Biochemist: The target is the HicB-like antitoxin of toxin-antitoxin system domain-containing protein.

Its sequence, possibly a single domain, is: MEYTAILHPAEEGGYWAEVPALPGCFSQGENIEQTLANVREAIEAHLEGLKQEGREFPAEGGLVFAKVEITSP

The starting nanobody, numbered sequentially like the target, is: QVQLVESGGALVQPGGSLRLSCAASGFISSIDTTRWYRQAPGKEREWVAGILSRRGLTSYEDSVEGRFTISRDDARNTVYLQMNSLKPEDTAVYYCAALVNKRSMRLKDYWGQGTQVTVSS

Predicted structure:
Amino acid sequence: MEYTAILHPAEEGGYWAEVPALPGCFSQGENIEQTLANVREAIEAHLEGLKQEGREFPAEGGLVFAKVEITSP
Amino acid sequence: QVQLVESGGALVQPGGSLRLSCAASGFISSIDTTRWYRQAPGKEREWVAGILSRRGLTSYEDSVEGRFTISRDDARNTVYLQMNSLKPEDTAVYYCAALVNKRSMRLKDYWGQGTQVTVSS
């Protein structure tokens, strides 16, 4: 089972991550590897909370990442 | 263990303001994030706002952005939720939760017991 994580560079170094399919699931780290490890654990904690409440795990919808060319003013 | 106690819930009129507090005690140095959730009667719990412990970055659910502000007071080990321009649909029990990084274990969520916010004329 996989969920998409979006990692954002922090201005002072390191990263923070959010999980679009799981509102409120985010974490941080000093580098990409640490941030991915931390967000994986945050996802697991989030899903455990849903399980304890008897809720289904959210399905992640399809994602398309695309570049859109624009005309400079 | 981490213990969280919410306070500040009240009955307020639409358009009013209220500040919720989440006081943390116990082994608080391992908190990674603190978040506010809410649950209206008959509805699922939903995330409202969150703050990263080290970086202080804040994030909000779309319907409250611009009206609610999460902040922290490290000296008091307390996270606040300032709620402005309150609407009847904000009526709910508000919970705080802390994601705690245990040294030899996975991250674990700890929850408070909740505080009731009622927005009604």
């Amino acid at each position: 089972m996989e969920y998409t994580a979006i990692l954002h560079p922090a201005e002072e170094g390191g990263y923070w991550a959010e999980v679009p399919a799981l509102p409120g699931c985010f974490s941080q780290g000093e580098n990409i590897e640490q941030t991915l490890a931390n967000v994986r654990e945050a996802i697991e904690a989030h899903l455990e909370g849903l399980k304890q409440e008897g809720r289904e795990f959210p399905a992640e919808g399809g994602l398309v990442f695309a570049k859109v060319e624009i005309t400079s003013p | 263990q981490v213990q969280l106690v919410e306070s500040g819930g009240a009955l307020v009129q639409p358009g009013g303001s209220l500040r919720l507090s989440c006081a943390a005690s116990g082994f608080i140095s391992s908190i990674d994030t603190t978040r506010w959730y809410r649950q209206a009667p008959g509805k699922e719990r939903e995330w409202v706002a969150g703050i990263l412990s080290r970086r202080g970055l804040t994030s909000y659910e779309d319907s409250v952005e611009g009206r609610f502000t999460i902040s922290r007071d490290d000296a008091r080990n307390t996270v606040y939720l300032q709620m402005n321009s309150l609407k009847p649909e904000d009526t709910a029990v508000y919970y705080c939760a802390a994601l705690v990084n245990k040294r030899s274990m996975r991250l674990k969520d700890y929850w408070g017991q909740g505080t009731q916010v009622t927005v009604s004329s």

Structural biologist: All structures and outcomes here come from computation, with nothing measured experimentally.

Biochemist: The first trial changes the binder's leucine 52 to phenylalanine. What does the leucine touch, and what happens?

Structural biologist: This CDR2 residue rests against the target's Trp16, Phe26, Ser27 and Gln28. The variant is predicted to bind more weakly, so the starting sequence remains the working design. No reliable binding arrangement emerges, but the ring may be too bulky for this spot.

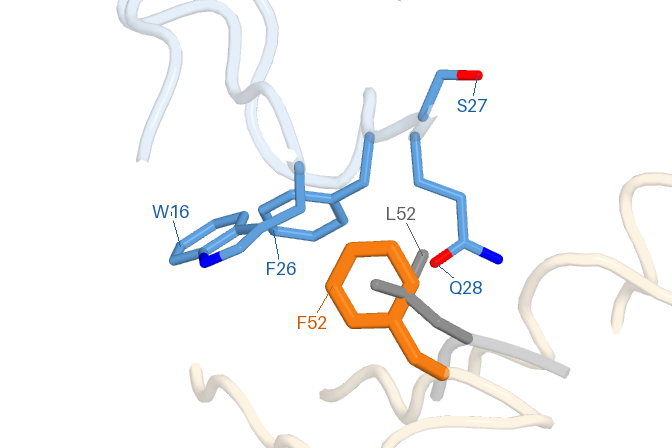
Leucine 52 to phenylalanine, with the old side chain gray, the new one orange, and target Trp16, Phe26, Ser27 and Gln28 blue. These views use one predicted model apiece and draw its polar contacts as dashes; the description keeps to bonds found in a majority of the models.

Biochemist: What about leucine 99 to tryptophan with leucine 107 to lysine, both in CDR3?

Structural biologist: The leucines contact target Ala42 and Glu41, respectively. The pair scores about level with the working design and is not kept. Trp99 still meets Ala42, while Lys107 has no stable partner. Elsewhere, binder Asn101 gains a hydrogen bond to target Asn38, and binder Arg103 and Lys108 form salt bridges with target Glu41. Gains and losses may cancel.

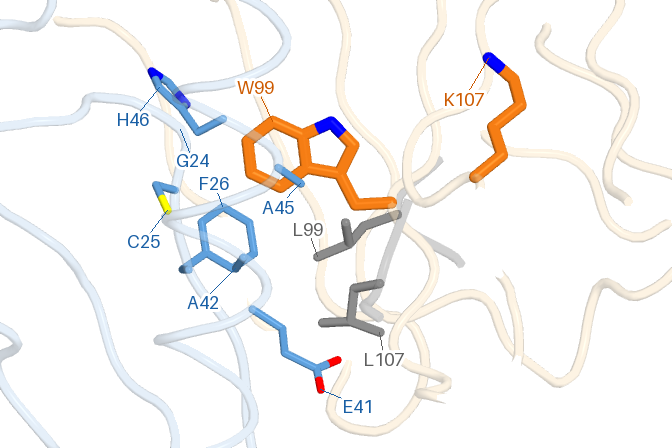
Leucine 99 to tryptophan and leucine 107 to lysine, with target residues including Phe26, Glu41 and Ala42.

Biochemist: And aspartate 109 to asparagine, in the same loop?

Structural biologist: The aspartate only grazes target Ala45, yet predicted affinity falls. The variant's placement is uncertain, and so faint an original contact does not explain the loss.

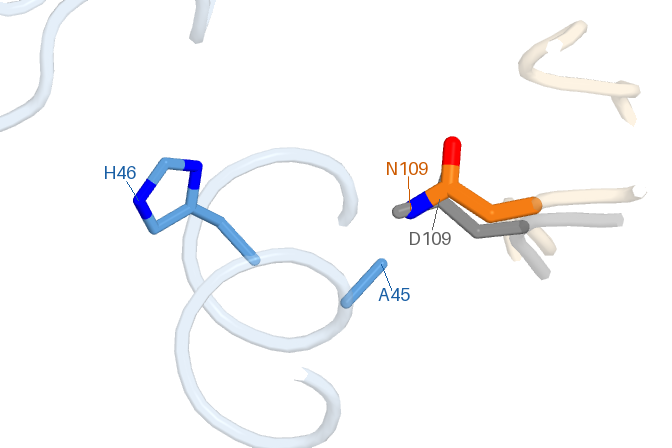
Aspartate 109 to asparagine, beside target Ala45 and His46.

Biochemist: How does arginine 106 to serine fare?

Structural biologist: This CDR3 arginine forms a salt bridge with the target's Glu44. The substitution is predicted to be harmless, though without benefit, and is set aside. Serine makes no lasting contact, suggesting that the bridge contributes little.

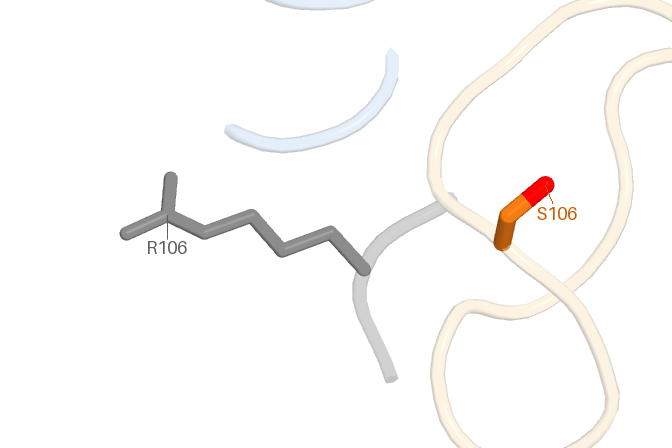
Arginine 106 to serine, with the old binder laid onto the new pose and no target residue close enough to draw.

Biochemist: Suppose we combine arginine 35 to leucine with isoleucine 51 to tyrosine?

Structural biologist: Arg35 in CDR1 lies against target Phe26, which Ile51 in CDR2 just brushes. The combination is inferior by the score and yields no trustworthy complex. Lost arginine packing or crowding by tyrosine could be responsible, but their effects cannot be separated.

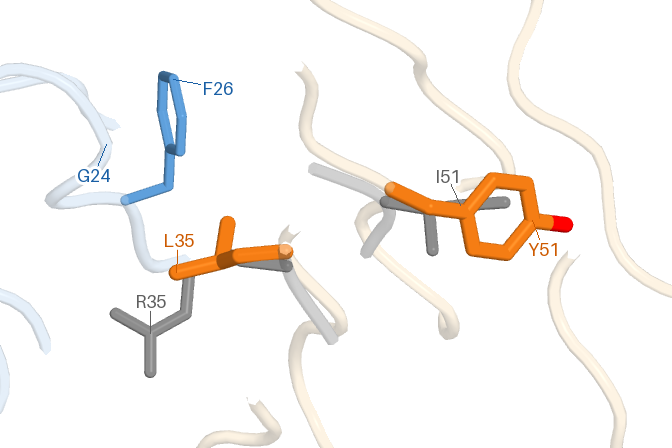
Arginine 35 to leucine and isoleucine 51 to tyrosine, near target Gly24 and Phe26.

Biochemist: What does aspartate 32 to asparagine do in CDR1?

Structural biologist: The aspartate hydrogen-bonds to target Ser27. Replacing it is predicted to be harmful, and the new contacts are unresolved. Since asparagine is nearly the same size, the charged carboxylate, a stronger hydrogen-bond acceptor, may be what matters.

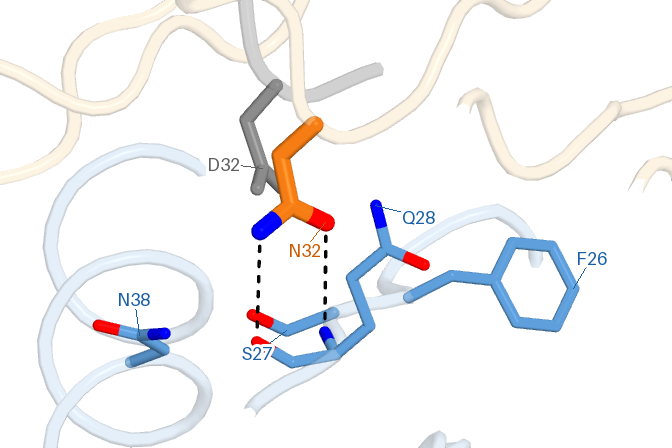
Aspartate 32 to asparagine, with target Phe26, Ser27, Gln28 and Asn38.

Biochemist: What about arginine 35 to tyrosine together with glycine 50 to tryptophan?

Structural biologist: The arginine leans on target Phe26, while the CDR2 glycine scarcely reaches it. This variant scores below the working design and cannot be placed with confidence. Two large rings might compete for space around Phe26, though neither can be blamed individually.

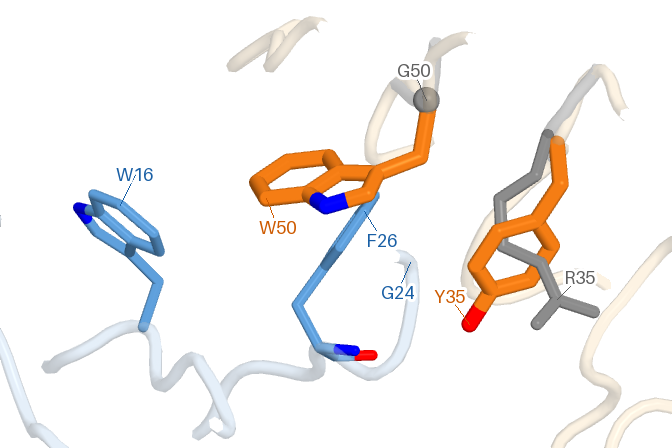
Arginine 35 to tyrosine and glycine 50 to tryptophan, laid onto the earlier design's pose beside target Trp16, Gly24 and Phe26.

Biochemist: Back in CDR2, how does leucine 52 to histidine compare?

Structural biologist: The leucine sits among target Trp16, Phe26, Ser27 and Gln28. With histidine, predicted affinity falls. There is no dependable structure to inspect, but a polar ring plausibly suits those aromatic neighbours less well than a branched hydrocarbon does.

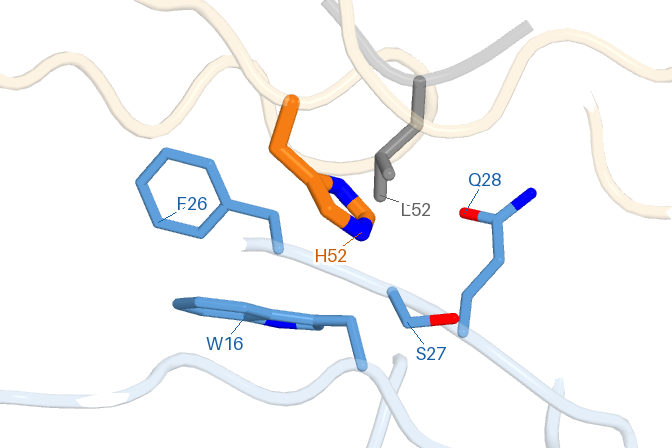
Leucine 52 to histidine, among target Trp16, Phe26, Ser27 and Gln28.

Biochemist: And leucine 52 to tyrosine?

Structural biologist: The same leucine contacts are at stake, and the variant is predicted to bind more weakly. Its position on the target is unclear. As with phenylalanine and histidine, a flat, rigid ring may be a poor fit.

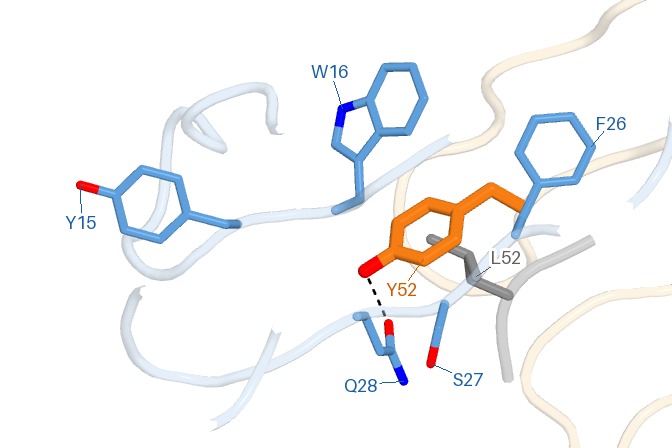
Leucine 52 to tyrosine, with target Tyr15, Trp16, Phe26, Ser27 and Gln28.

Biochemist: What happens with glycine 50 to isoleucine alone?

Structural biologist: The glycine hardly contacts target Phe26. Predicted affinity is essentially unchanged, so glycine stays. Binder Ile50 and Ser59 both gain packing against Phe26, while binder Leu52 loses contact with target Ser27. There seems to be room for a side chain, but filling it may merely redistribute the packing.

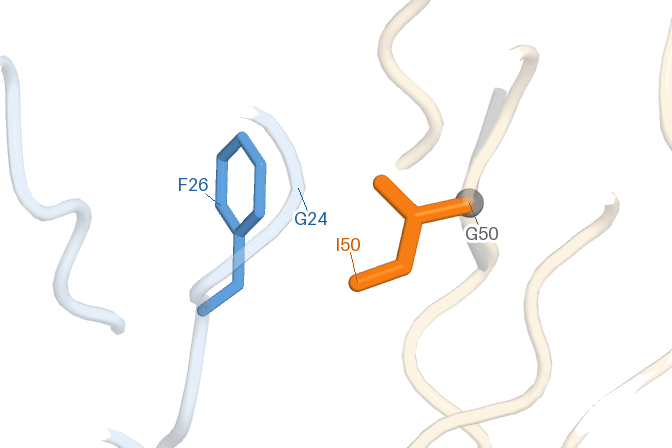
Glycine 50 to isoleucine, near target Gly24 and Phe26.

Biochemist: How about leucine 52 to serine?

Structural biologist: Leucine spans the target patch from Trp16 to Phe26, Ser27 and Gln28. Serine is inferior by the score, with no well-defined complex. It is probably too small and polar to cover that surface. Together with the ring substitutions, this suggests that both leucine's shape and its hydrophobicity count.

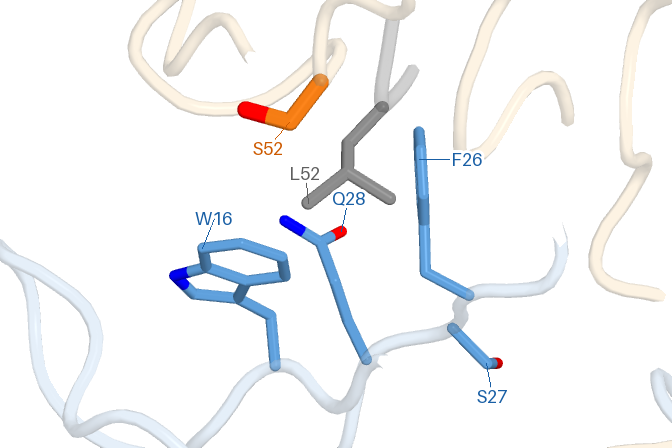
Leucine 52 to serine, facing target Trp16, Phe26, Ser27 and Gln28.

Biochemist: What follows from aspartate 32 to alanine?

Structural biologist: The aspartate supplies the hydrogen bond to target Ser27, and alanine scores below it. The modelled arrangement is unreliable, but a methyl group cannot accept that bond, which fits a need for the carboxylate.

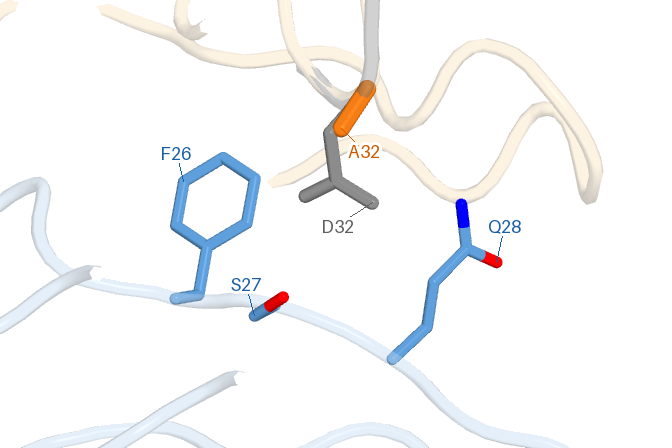
Aspartate 32 to alanine, laid onto the earlier design's pose with target Phe26, Ser27 and Gln28.

Biochemist: And leucine 57 to isoleucine, in CDR2?

Structural biologist: The leucine lies against target Trp16. This variant is predicted to bind more tightly and becomes the working design. Isoleucine touches the same residue, so the contacts alone do not explain the gain. Branching nearer the backbone might improve its fit against the ring or steady the local strand.

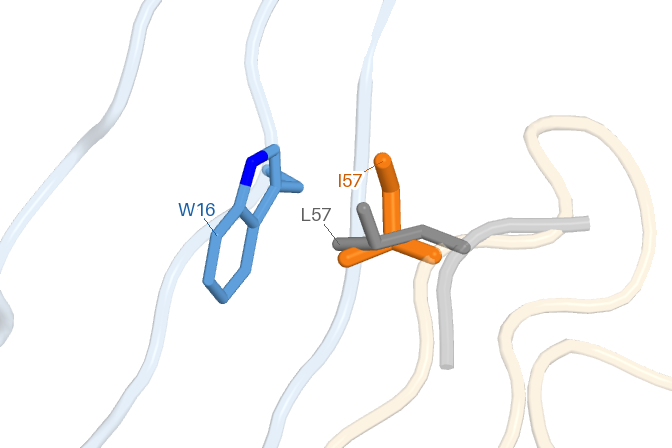
Leucine 57 to isoleucine, beside target Trp16.

Biochemist: On that background, what about aspartate 32 to asparagine with arginine 35 to methionine?

Structural biologist: Here the aspartate both hydrogen-bonds to and presses against target Ser27, and the arginine meets target Phe26. Predicted affinity falls sharply. Asn32 keeps the hydrogen bond but loses the packing, and Met35 still touches Phe26. The binder's Arg55 also shifts its packing from target Glu12 to Gly14. These modest changes hardly explain so large a drop. Asparagine alone is unfavorable in the earlier trial and probably contributes, but methionine's share is unknown.

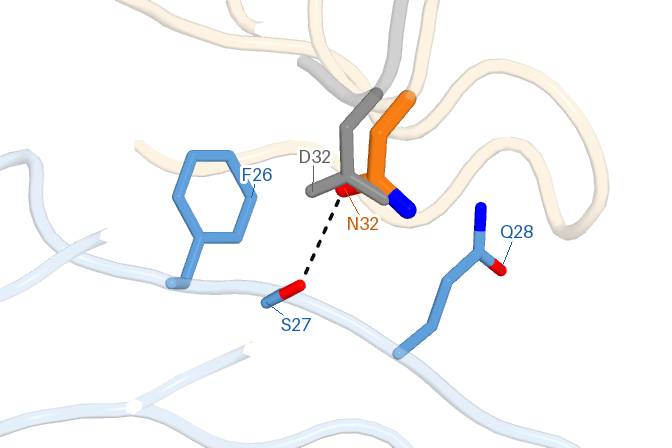
Aspartate 32 to asparagine, with target Phe26, Ser27 and Gln28.

Biochemist: What if the binder takes arginine 55 to leucine and arginine 106 to asparagine?

Structural biologist: Arg55 in CDR2 contacts target Ala10, Glu12 and Gln28, forms salt bridges with Glu12 and Glu30, and hydrogen-bonds to Gln28 and the backbones of Gly13 and Gly29. Binder Arg106 has no persistent partner in this design. The pair is superior by the score, and both substitutions are carried forward.

Leu55 nestles against target Ala10, Glu12, Trp16 and Gln28, with a backbone hydrogen bond to Gln28, while Asn106 makes no stable contact. Binder Ser53 gains a hydrogen bond to target Gln28, and framework Arg45 loses its salt bridge to target Glu53. Nonpolar packing may outweigh polar bonds that compete with water, although neither substitution is tested alone.

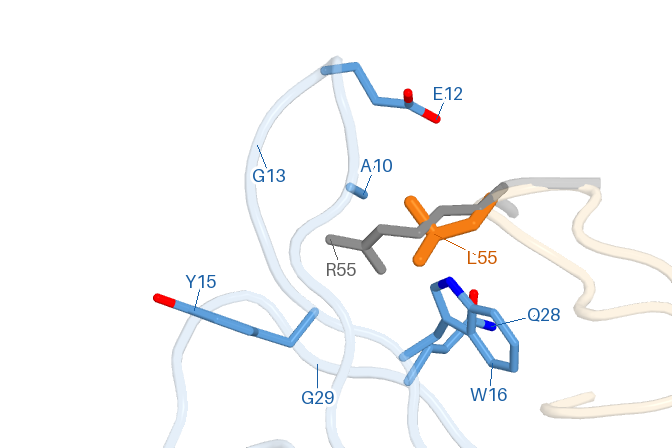
Arginine 55 to leucine, with target residues including Ala10, Glu12, Trp16 and Gln28.

Biochemist: How does leucine 55 to valine compare?

Structural biologist: The leucine reaches target Ala10, Glu12, Trp16 and Gln28, and shortening it is predicted to be harmful. Valine retains only the Ala10 packing and the backbone bond to Gln28, although binder Arg54 gains a hydrogen bond to the backbone of target Gly13. Leucine's extra reach appears to matter.

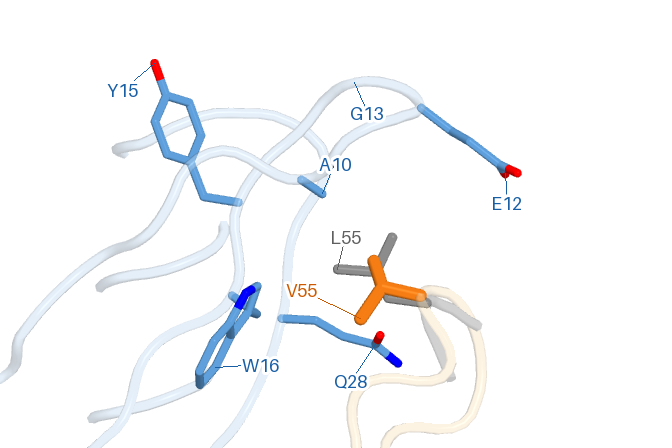
Leucine 55 to valine, with target residues including Ala10, Glu12, Trp16 and Gln28.

Biochemist: What about aspartate 32 to serine?

Structural biologist: The aspartate now has a backbone hydrogen bond to target Gln28, besides its bond and packing with Ser27. The variant scores below the working design. Serine merely skims Gln28, so it is probably too short to stand in for the carboxylate.

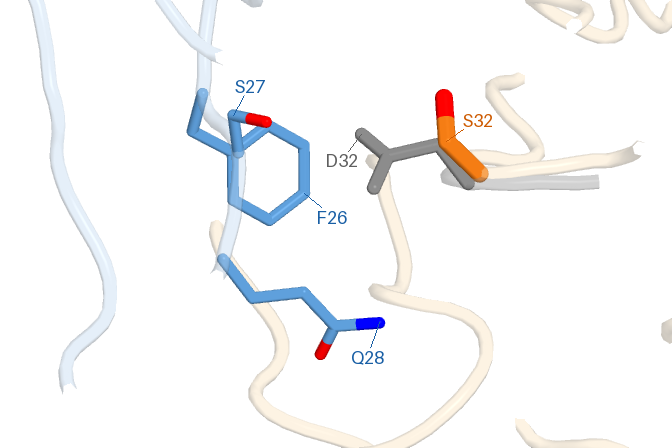
Aspartate 32 to serine, near target Phe26, Ser27 and Gln28.

Biochemist: And arginine 54 to isoleucine with leucine 55 to asparagine?

Structural biologist: Both CDR2 residues make backbone hydrogen bonds to target Gln28, and the leucine covers the patch around target Ala10 and Trp16. The variant is predicted to bind far more weakly, with no credible arrangement on the target. Asparagine may sacrifice nonpolar packing while isoleucine disturbs the loop, but the trial cannot distinguish these effects.

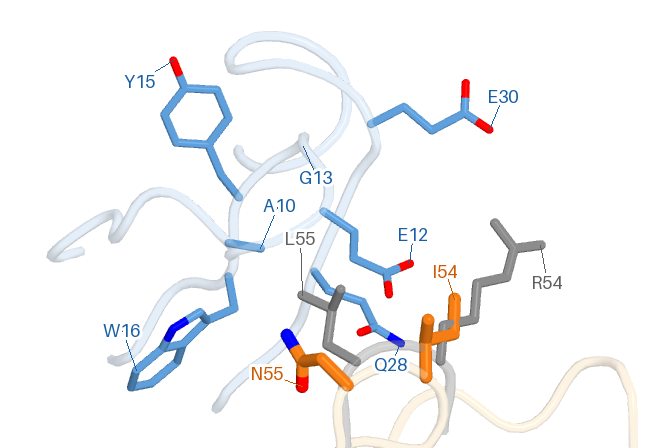
Arginine 54 to isoleucine and leucine 55 to asparagine, with target residues including Ala10, Trp16, Gln28 and Glu30.

Biochemist: What does asparagine 101 to arginine do?

Structural biologist: This CDR3 asparagine has no consistent target contact. Predicted affinity rises, and the substitution joins the working design. Arg101 hydrogen-bonds to target Asn38 and forms a salt bridge with Glu41, so its length and positive charge probably suit that helix. Binder Asn106 and Leu107 gain packing against target Glu41 and Asn38, respectively, and framework Arg45 regains its bridge to target Glu53. Meanwhile, binder Leu52 loses contact with target Phe26, and binder Ser53 loses its bond to target Gln28.

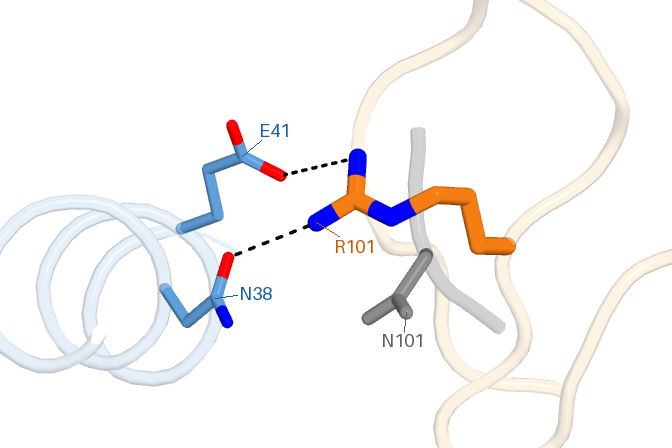
Asparagine 101 to arginine, beside target Asn38 and Glu41.

Biochemist: Which design ranks highest overall?

Structural biologist: The one carrying leucine 57 to isoleucine, arginine 55 to leucine, arginine 106 to asparagine and asparagine 101 to arginine. It is predicted to bind far more tightly than the start, with a confidently modelled interface.

Its sequence is: QVQLVESGGALVQPGGSLRLSCAASGFISSIDTTRWYRQAPGKEREWVAGILSRLGITSYEDSVEGRFTISRDDARNTVYLQMNSLKPEDTAVYYCAALVRKRSMNLKDYWGQGTQVTVSS

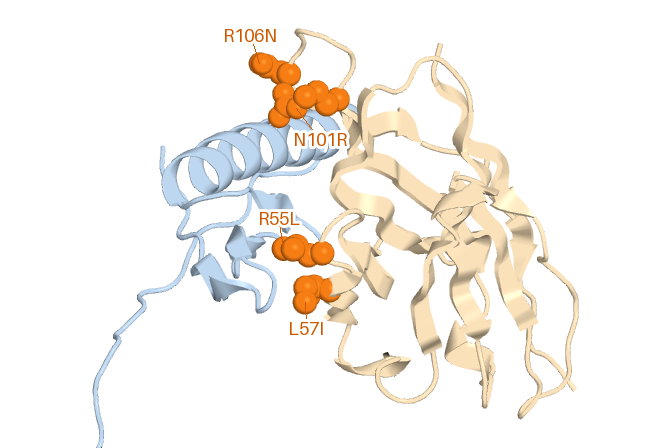
The whole final complex, with the target pale blue, the binder pale orange and the side chains that differ from the start as orange spheres.

Biochemist: So what does this target want from a binder?

Structural biologist: The predictions favor branched hydrophobic side chains around target Trp16, namely leucine at binder positions 52 and 55 and isoleucine at 57. They also favor aspartate at 32 against target Ser27, and arginine at 101 reaching target Asn38 and Glu41.

In the model, binder Thr33, Trp47 and Ser59 cover target Phe26, binder Arg35 bonds to the backbone of target Gly24, and binder Leu99 and Leu107 lie along the target helix. Framework Glu44 and Arg45 pair with target Arg55 and Glu53, though no substitution tests them.

The predictions argue against rings or serine at binder position 52, the shorter valine at 55, neutral replacements at 32 and asparagine at 109. Replacing binder Arg35 or Arg54 also looks risky, though that evidence comes only from paired substitutions. Overall, they favor side chains whose shape and reach match the surface, since added bulk or extra salt bridges do not reliably raise predicted affinity.